Q: Which surface of the target does this binder cover?

A: The target is a PA2169 family four-helix-bundle protein, and the 69-residue minibinder lies across a helical surface where exposed hydrophobic side chains sit beside lysines and glutamines. All structures and outcomes here are computed predictions, not measurements.

Q: Here is the target: MSECAKALNQLLKGTHMGATLFEDLEVKVKDEKLKQLIDDCLKRLRKHEELLSHHVEQMQEAPSEDGGFFGAISELGAMMRQAVLDDEQDLVQECMKYMESAIKALNQFEQKQLIMEPMVQRSLYYMRDDYMIIYHSFHQYALLHAN

And here is the starting binder: SEEEVMAGLTEEQSRFVAEKLVEKFPDGDPEEFLEAVMFVLVAVRGRSPFEELSPEEAEYFLRLFEEAR

How do they meet?

A: Binder helix 1 covers target L76, M79 and M80, helix 2 reaches target M17, F69 and I73, and the following loop lies against target Q10, Y98 and A105.

Q: Does the variant with M38->Y and F39->K lose affinity for the target?

A: Yes, predicted affinity is lost. In binder helix 2, both original residues touch target M17, and F39 also meets target T20, F70 and I73. The variant cannot be placed reliably, so its contacts are unknown. A charged lysine plausibly suits that greasy patch poorly.

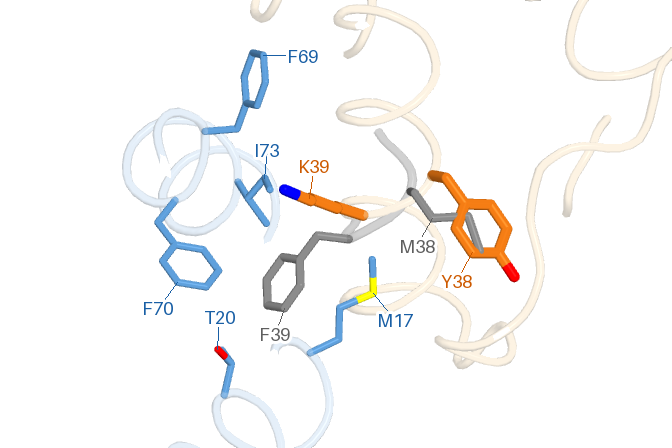
F39->K and M38->Y are shown with old side chains gray, new ones orange, and target M17, T20, F69, F70 and I73 blue. In every panel, a dashed line is a polar contact in that particular model; some don't hold up in repeat predictions, and the text doesn't count them.

Q: Do F25->L and F50->D make the binder bind better?

A: No, it is predicted to bind far worse, with no dependable pose. Both are binder loop residues: F25 rests on target F69 and A72, and F50 on a patch including target L11, Y98 and A105. Shrinking one ring and swapping the other for a charge probably sacrifices hydrophobic burial.

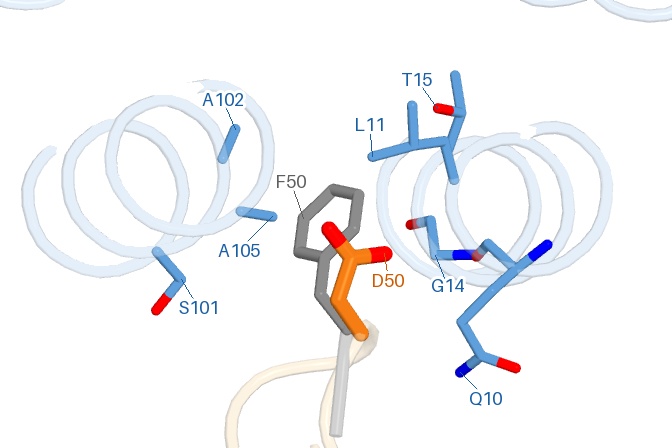
F50->D is laid onto the earlier pose, near target L11, G14, S101 and A105.

Q: True or false: relative to the best design so far, E35->I with E52->N would favor binding.

A: False; predicted binding is about the same, so the starting design stays. Binder position 35, in helix 2, trades a salt bridge with target K13 for packing against target F69 and F70, perhaps an even exchange. In the loop, N52 hydrogen-bonds to target Q10, which E52 simply leans on.

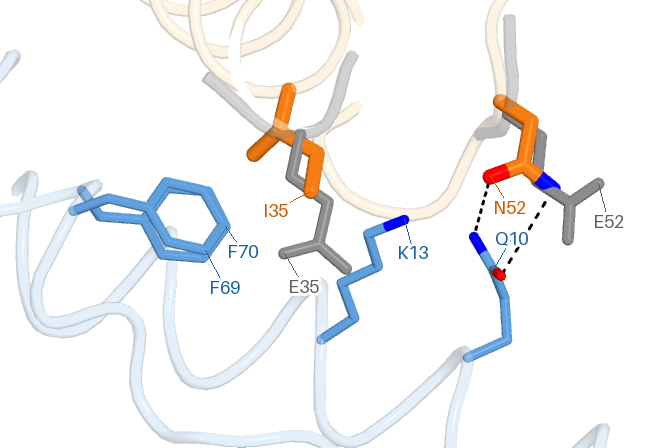
E35->I and E52->N appear with target Q10, K13, F69 and F70.

Q: If F39->W and E52->Q went into the binder, would the complex be more or less stable?

A: More stable, as modelled, and both carry forward. The binder shifts, with W39 keeping target M17 and I73 while exchanging target T20 and F70 for Q10, K13 and G14. Binder Q52 has no lasting contact, but the P49 backbone now hydrogen-bonds to target Q10. The broader ring is the likelier cause, though neither mutation is tested alone.

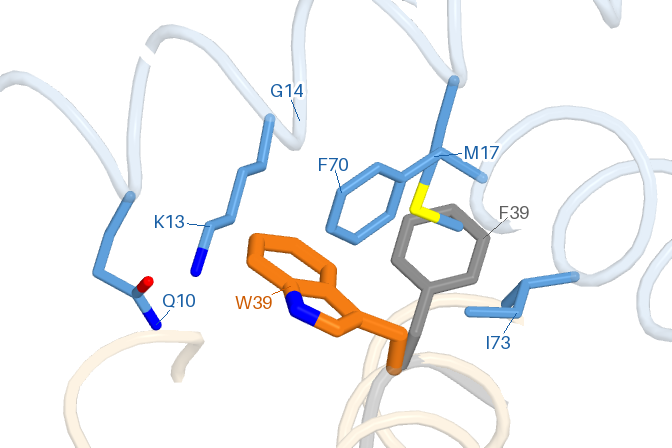
F39->W is shown with the old binder laid onto the new pose, near target K13, G14, M17 and I73.

Q: Is S48->M with F50->M favorable or unfavorable for binding?

A: Strongly unfavorable, by prediction. In the binder loop, M48 packs against target K104 and Q108 but lacks serine's hydrogen bond to Q108. M50 keeps the ring's current partners, including target A7, L11 and F109, yet a flexible chain may fill that site less well.

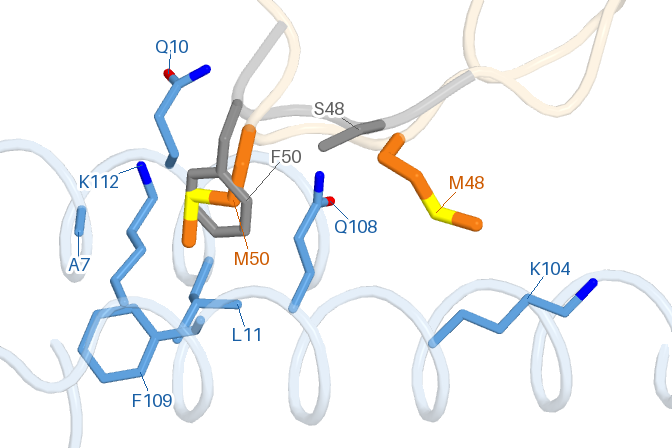
F50->M and S48->M appear with target A7, L11, K104, Q108 and F109.

Q: Say A43->V and R47->W go into the binder. Gain, loss, or no real change?

A: A large predicted gain, and both are kept. In binder helix 2, A43 offers a backbone hydrogen bond to target R81, whereas V43 packs against target M17. In the loop, R47 has no stable partner, while W47 and its neighbor G46 bond to target S101 through their backbones. Added hydrophobic packing and a better-seated loop may both help.

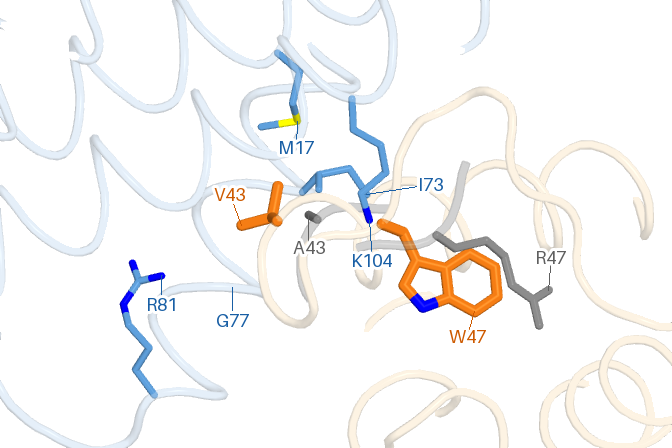
A43->V and R47->W appear with target M17, I73, R81 and K104.

Q: Does the variant with A36->W and W39->Y lose affinity?

A: Yes, predicted affinity falls sharply. In binder helix 2, W36 extends beyond alanine's partner, target F69, to target A72 and I73. Y39 hydrogen-bonds to target D24 but leaves target K13, G14, F69 and F70. The binder moves, and its V40 and V43 lose packing, so the new contacts seem to cost better ones.

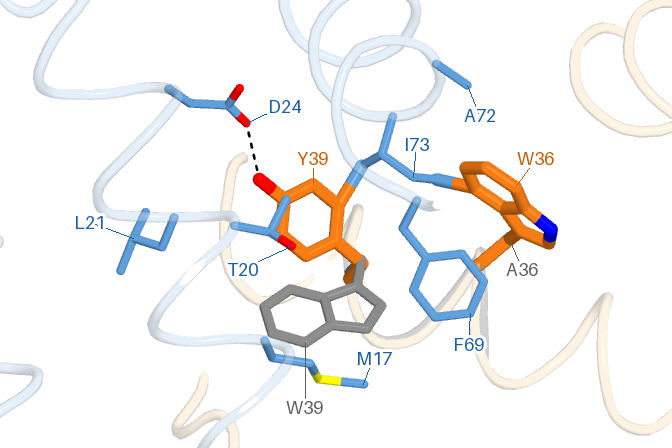
W39->Y and A36->W are shown with the old binder laid onto the new pose, near target M17, D24, F69 and I73.

Q: Do F16->M and E51->R improve binding?

A: No, computed binding is much worse. Binder F16, in helix 1, covers target L76, M79 and M80, whereas M16 misses M80. In the loop, R51 forfeits glutamate's salt bridge with target K104, and the backbone bonds to target S101 vanish. Repulsion from that lysine may unsettle the loop.

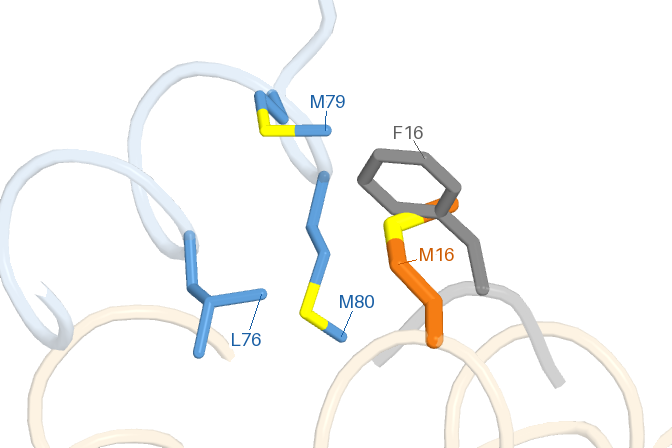
F16->M appears with target L76, M79 and M80.

Q: True or false: K24->F with R45->E would favor binding.

A: True, by prediction, and this becomes the best design so far. In binder helix 1, F24 gives up lysine's salt bridge to target E75 but lies against both target A72 and E75, which may bury more surface. Binder position 45, in helix 2, has no steady partner either way, so contacts cannot explain any contribution from it.

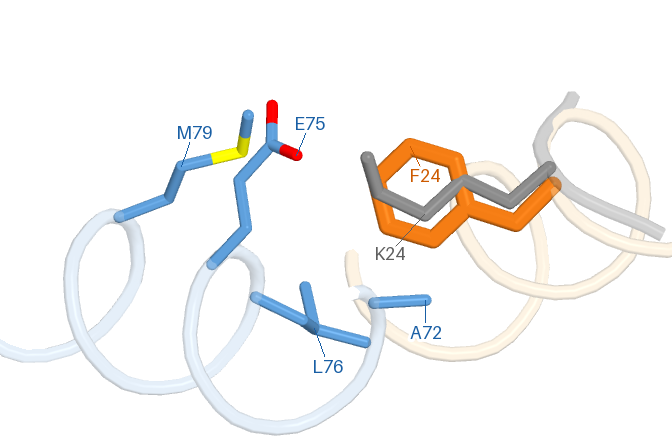
K24->F appears with target A72, E75, L76 and M79.

Q: With E35->D and V42->A, would the complex be more or less stable?

A: Much less stable in the model. Both mutations shorten side chains in binder helix 2: D35 loses the salt bridge to target K13, and A42 loses valine's contact with target Y98. Similar chemistry apparently cannot make up for shorter reach.

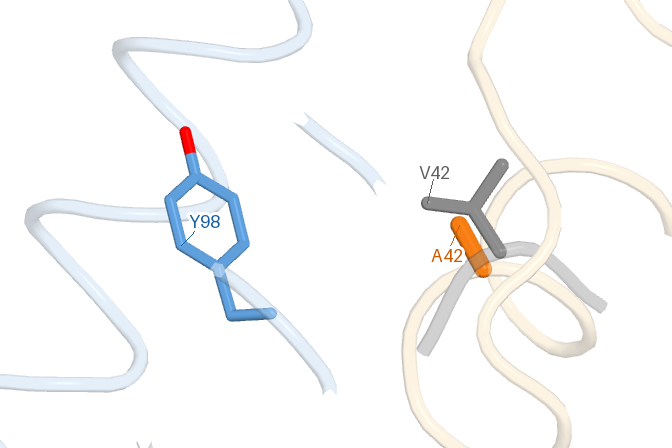
V42->A appears with target Y98.

Q: State whether F24->I with E35->R is favorable or unfavorable.

A: Predicted to be very unfavorable. Binder I24 keeps target A72 but loses target E75. Binder R35 cannot pair with target K13 and only grazes target E65 and G67. The pose changes and binder W39 also leaves target K13, possibly a consequence of the reversed charge.

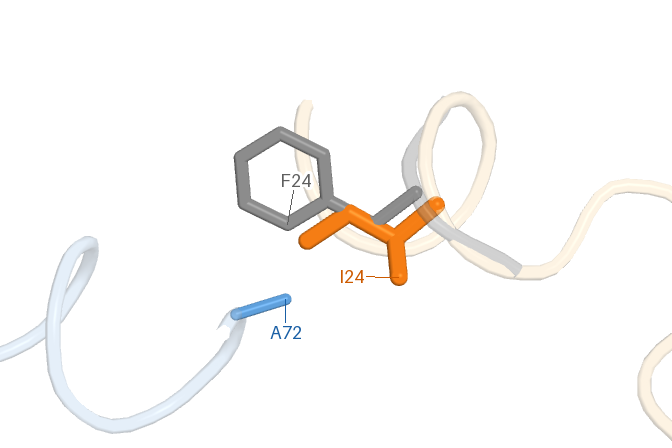
F24->I is shown with the old binder laid onto the new pose, beside target A72.

Q: Say the binder takes F16->Y and E51->L. Gain, loss, or no real change?

A: A large computed loss. Binder Y16 retains target L76, M79 and M80, so its contacts reveal no penalty. Binder L51 merely brushes target Q108, losing both the hydrogen bond to it and the salt bridge to target K104. Those polar links are the more visible explanation.

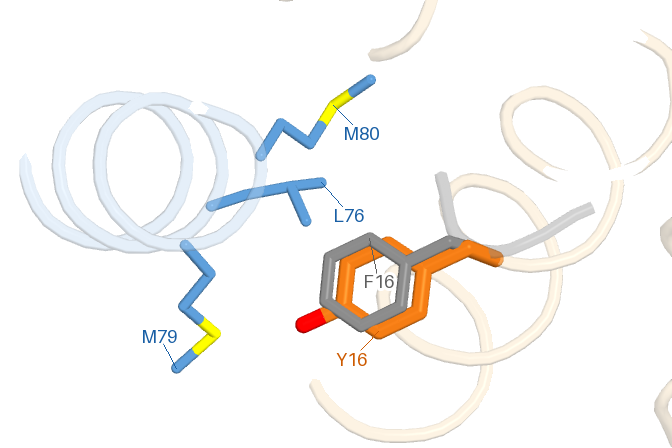
F16->Y appears with target L76, M79 and M80.

Q: Does the variant with L9->Q and E51->G lose affinity?

A: Yes, it is expected to lose a great deal. Binder L9, in an early loop, rests on target M80, which polar Q9 scarcely reaches. Binder G51 replaces glutamate's links to target K104 and Q108 with a backbone bond to target Q10. The binder repositions, perhaps because glycine loosens the loop.

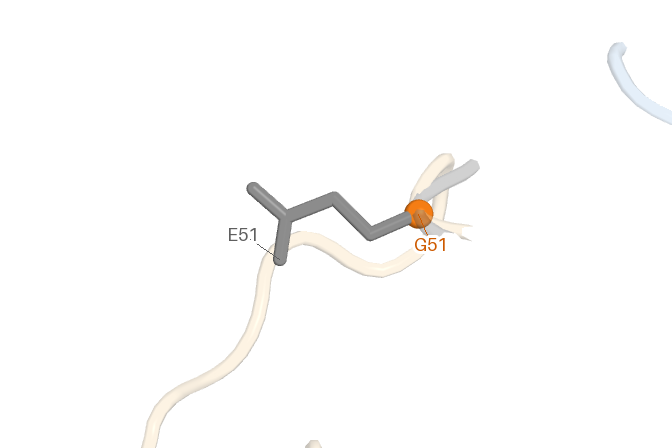
E51->G is shown with the old binder laid onto the new pose and no target residue close enough to draw.

Q: Do E35->M and P49->M make it bind better?

A: No, predicted binding is worse. Binder M35 loses the salt bridge and only skims target K13 and F69. In the loop, M49 keeps proline's contacts with target Q10 and A105 and adds target L11 and G14, but binder F50 and E51 let go of target Q108. Proline's rigidity may help position those neighbors.

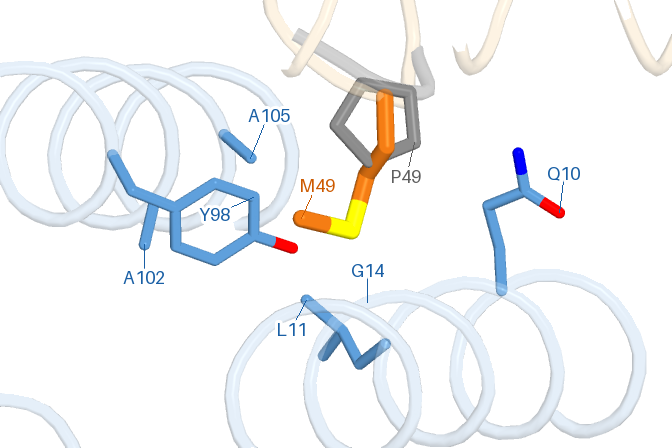
P49->M appears with target Q10, L11, G14 and A105.

Q: True or false: V17->W with E51->S would favor binding.

A: False; the pair is predicted to disfavor it strongly. In binder helix 1, W17 adds target L76 to valine's contact with target M80, but binder F16 loses target L76, M79 and M80, suggesting crowding. Binder S51 also drops the links to target K104 and Q108.

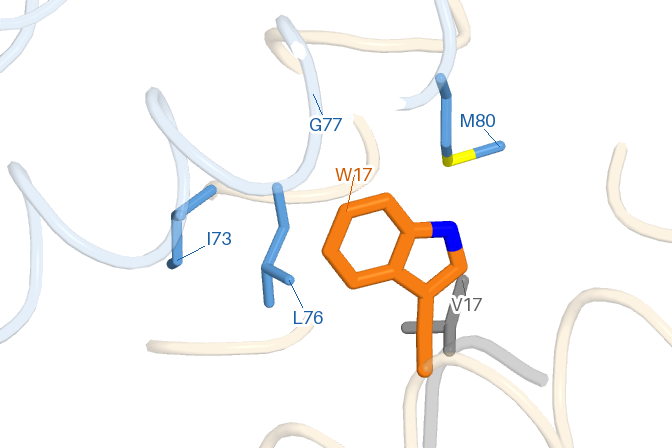
V17->W appears with target I73, L76, G77 and M80.

Q: If L9->R and S48->P went in, would the complex be more or less stable?

A: Far less stable, as computed. Binder R9 loses target M80. Binder P48 still touches target K104 and Q108 but has no hydroxyl to bond with Q108, and binder G46 and E51 lose their links to target K104. Proline here may distort the loop.

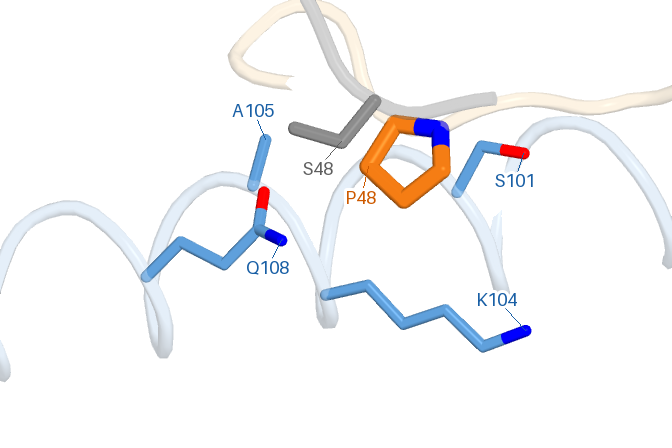
S48->P appears with target S101, K104, A105 and Q108.

Q: Which design is best overall?

A: The one carrying K24->F, F39->W, A43->V, R45->E, R47->W and E52->Q. It is predicted to bind far better than the start, with a confidently modelled interface.

Its sequence is: SEEEVMAGLTEEQSRFVAEKLVEFFPDGDPEEFLEAVMWVLVVVEGWSPFEQLSPEEAEYFLRLFEEAR

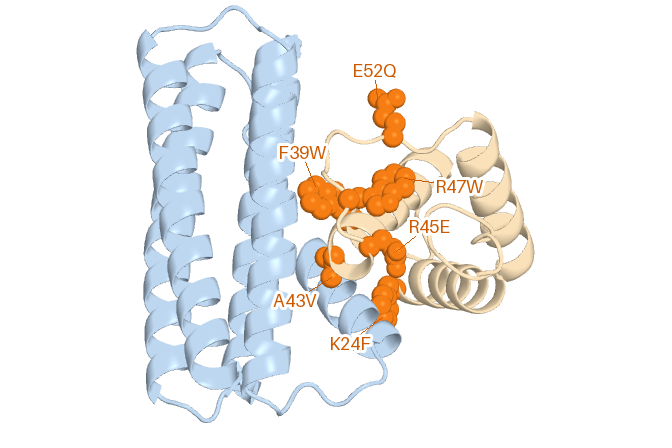
The whole final complex shows the target pale blue, the binder pale orange, and side chains that differ from the start as orange spheres.

Q: What does this target want from a binder?

A: The mutations come in pairs, so individual preferences are inferences. The predictions favor hydrophobic coverage of the target surface from F69 to M80, using binder L9, F16, V17, F24, F25 and V40. In helix 2 they favor tryptophan at 39 and valine at 43 against target M17, with V42 reaching target Y98.

In the binder loop, they favor backbone bonds to target S101, serine at 48 for target Q108, proline at 49, an aromatic ring at 50, and glutamate at 51 facing target K104. Binder E35 suits target K13, although an isoleucine variant is tolerated in the starting design.

They disfavor variants with bulky residues at binder 17 or 36, polar ones at 9, shortened side chains at 35 and 42, or any of the tested replacements for E51. Extra contacts appear to help little when they displace the neighbors already carrying the interface.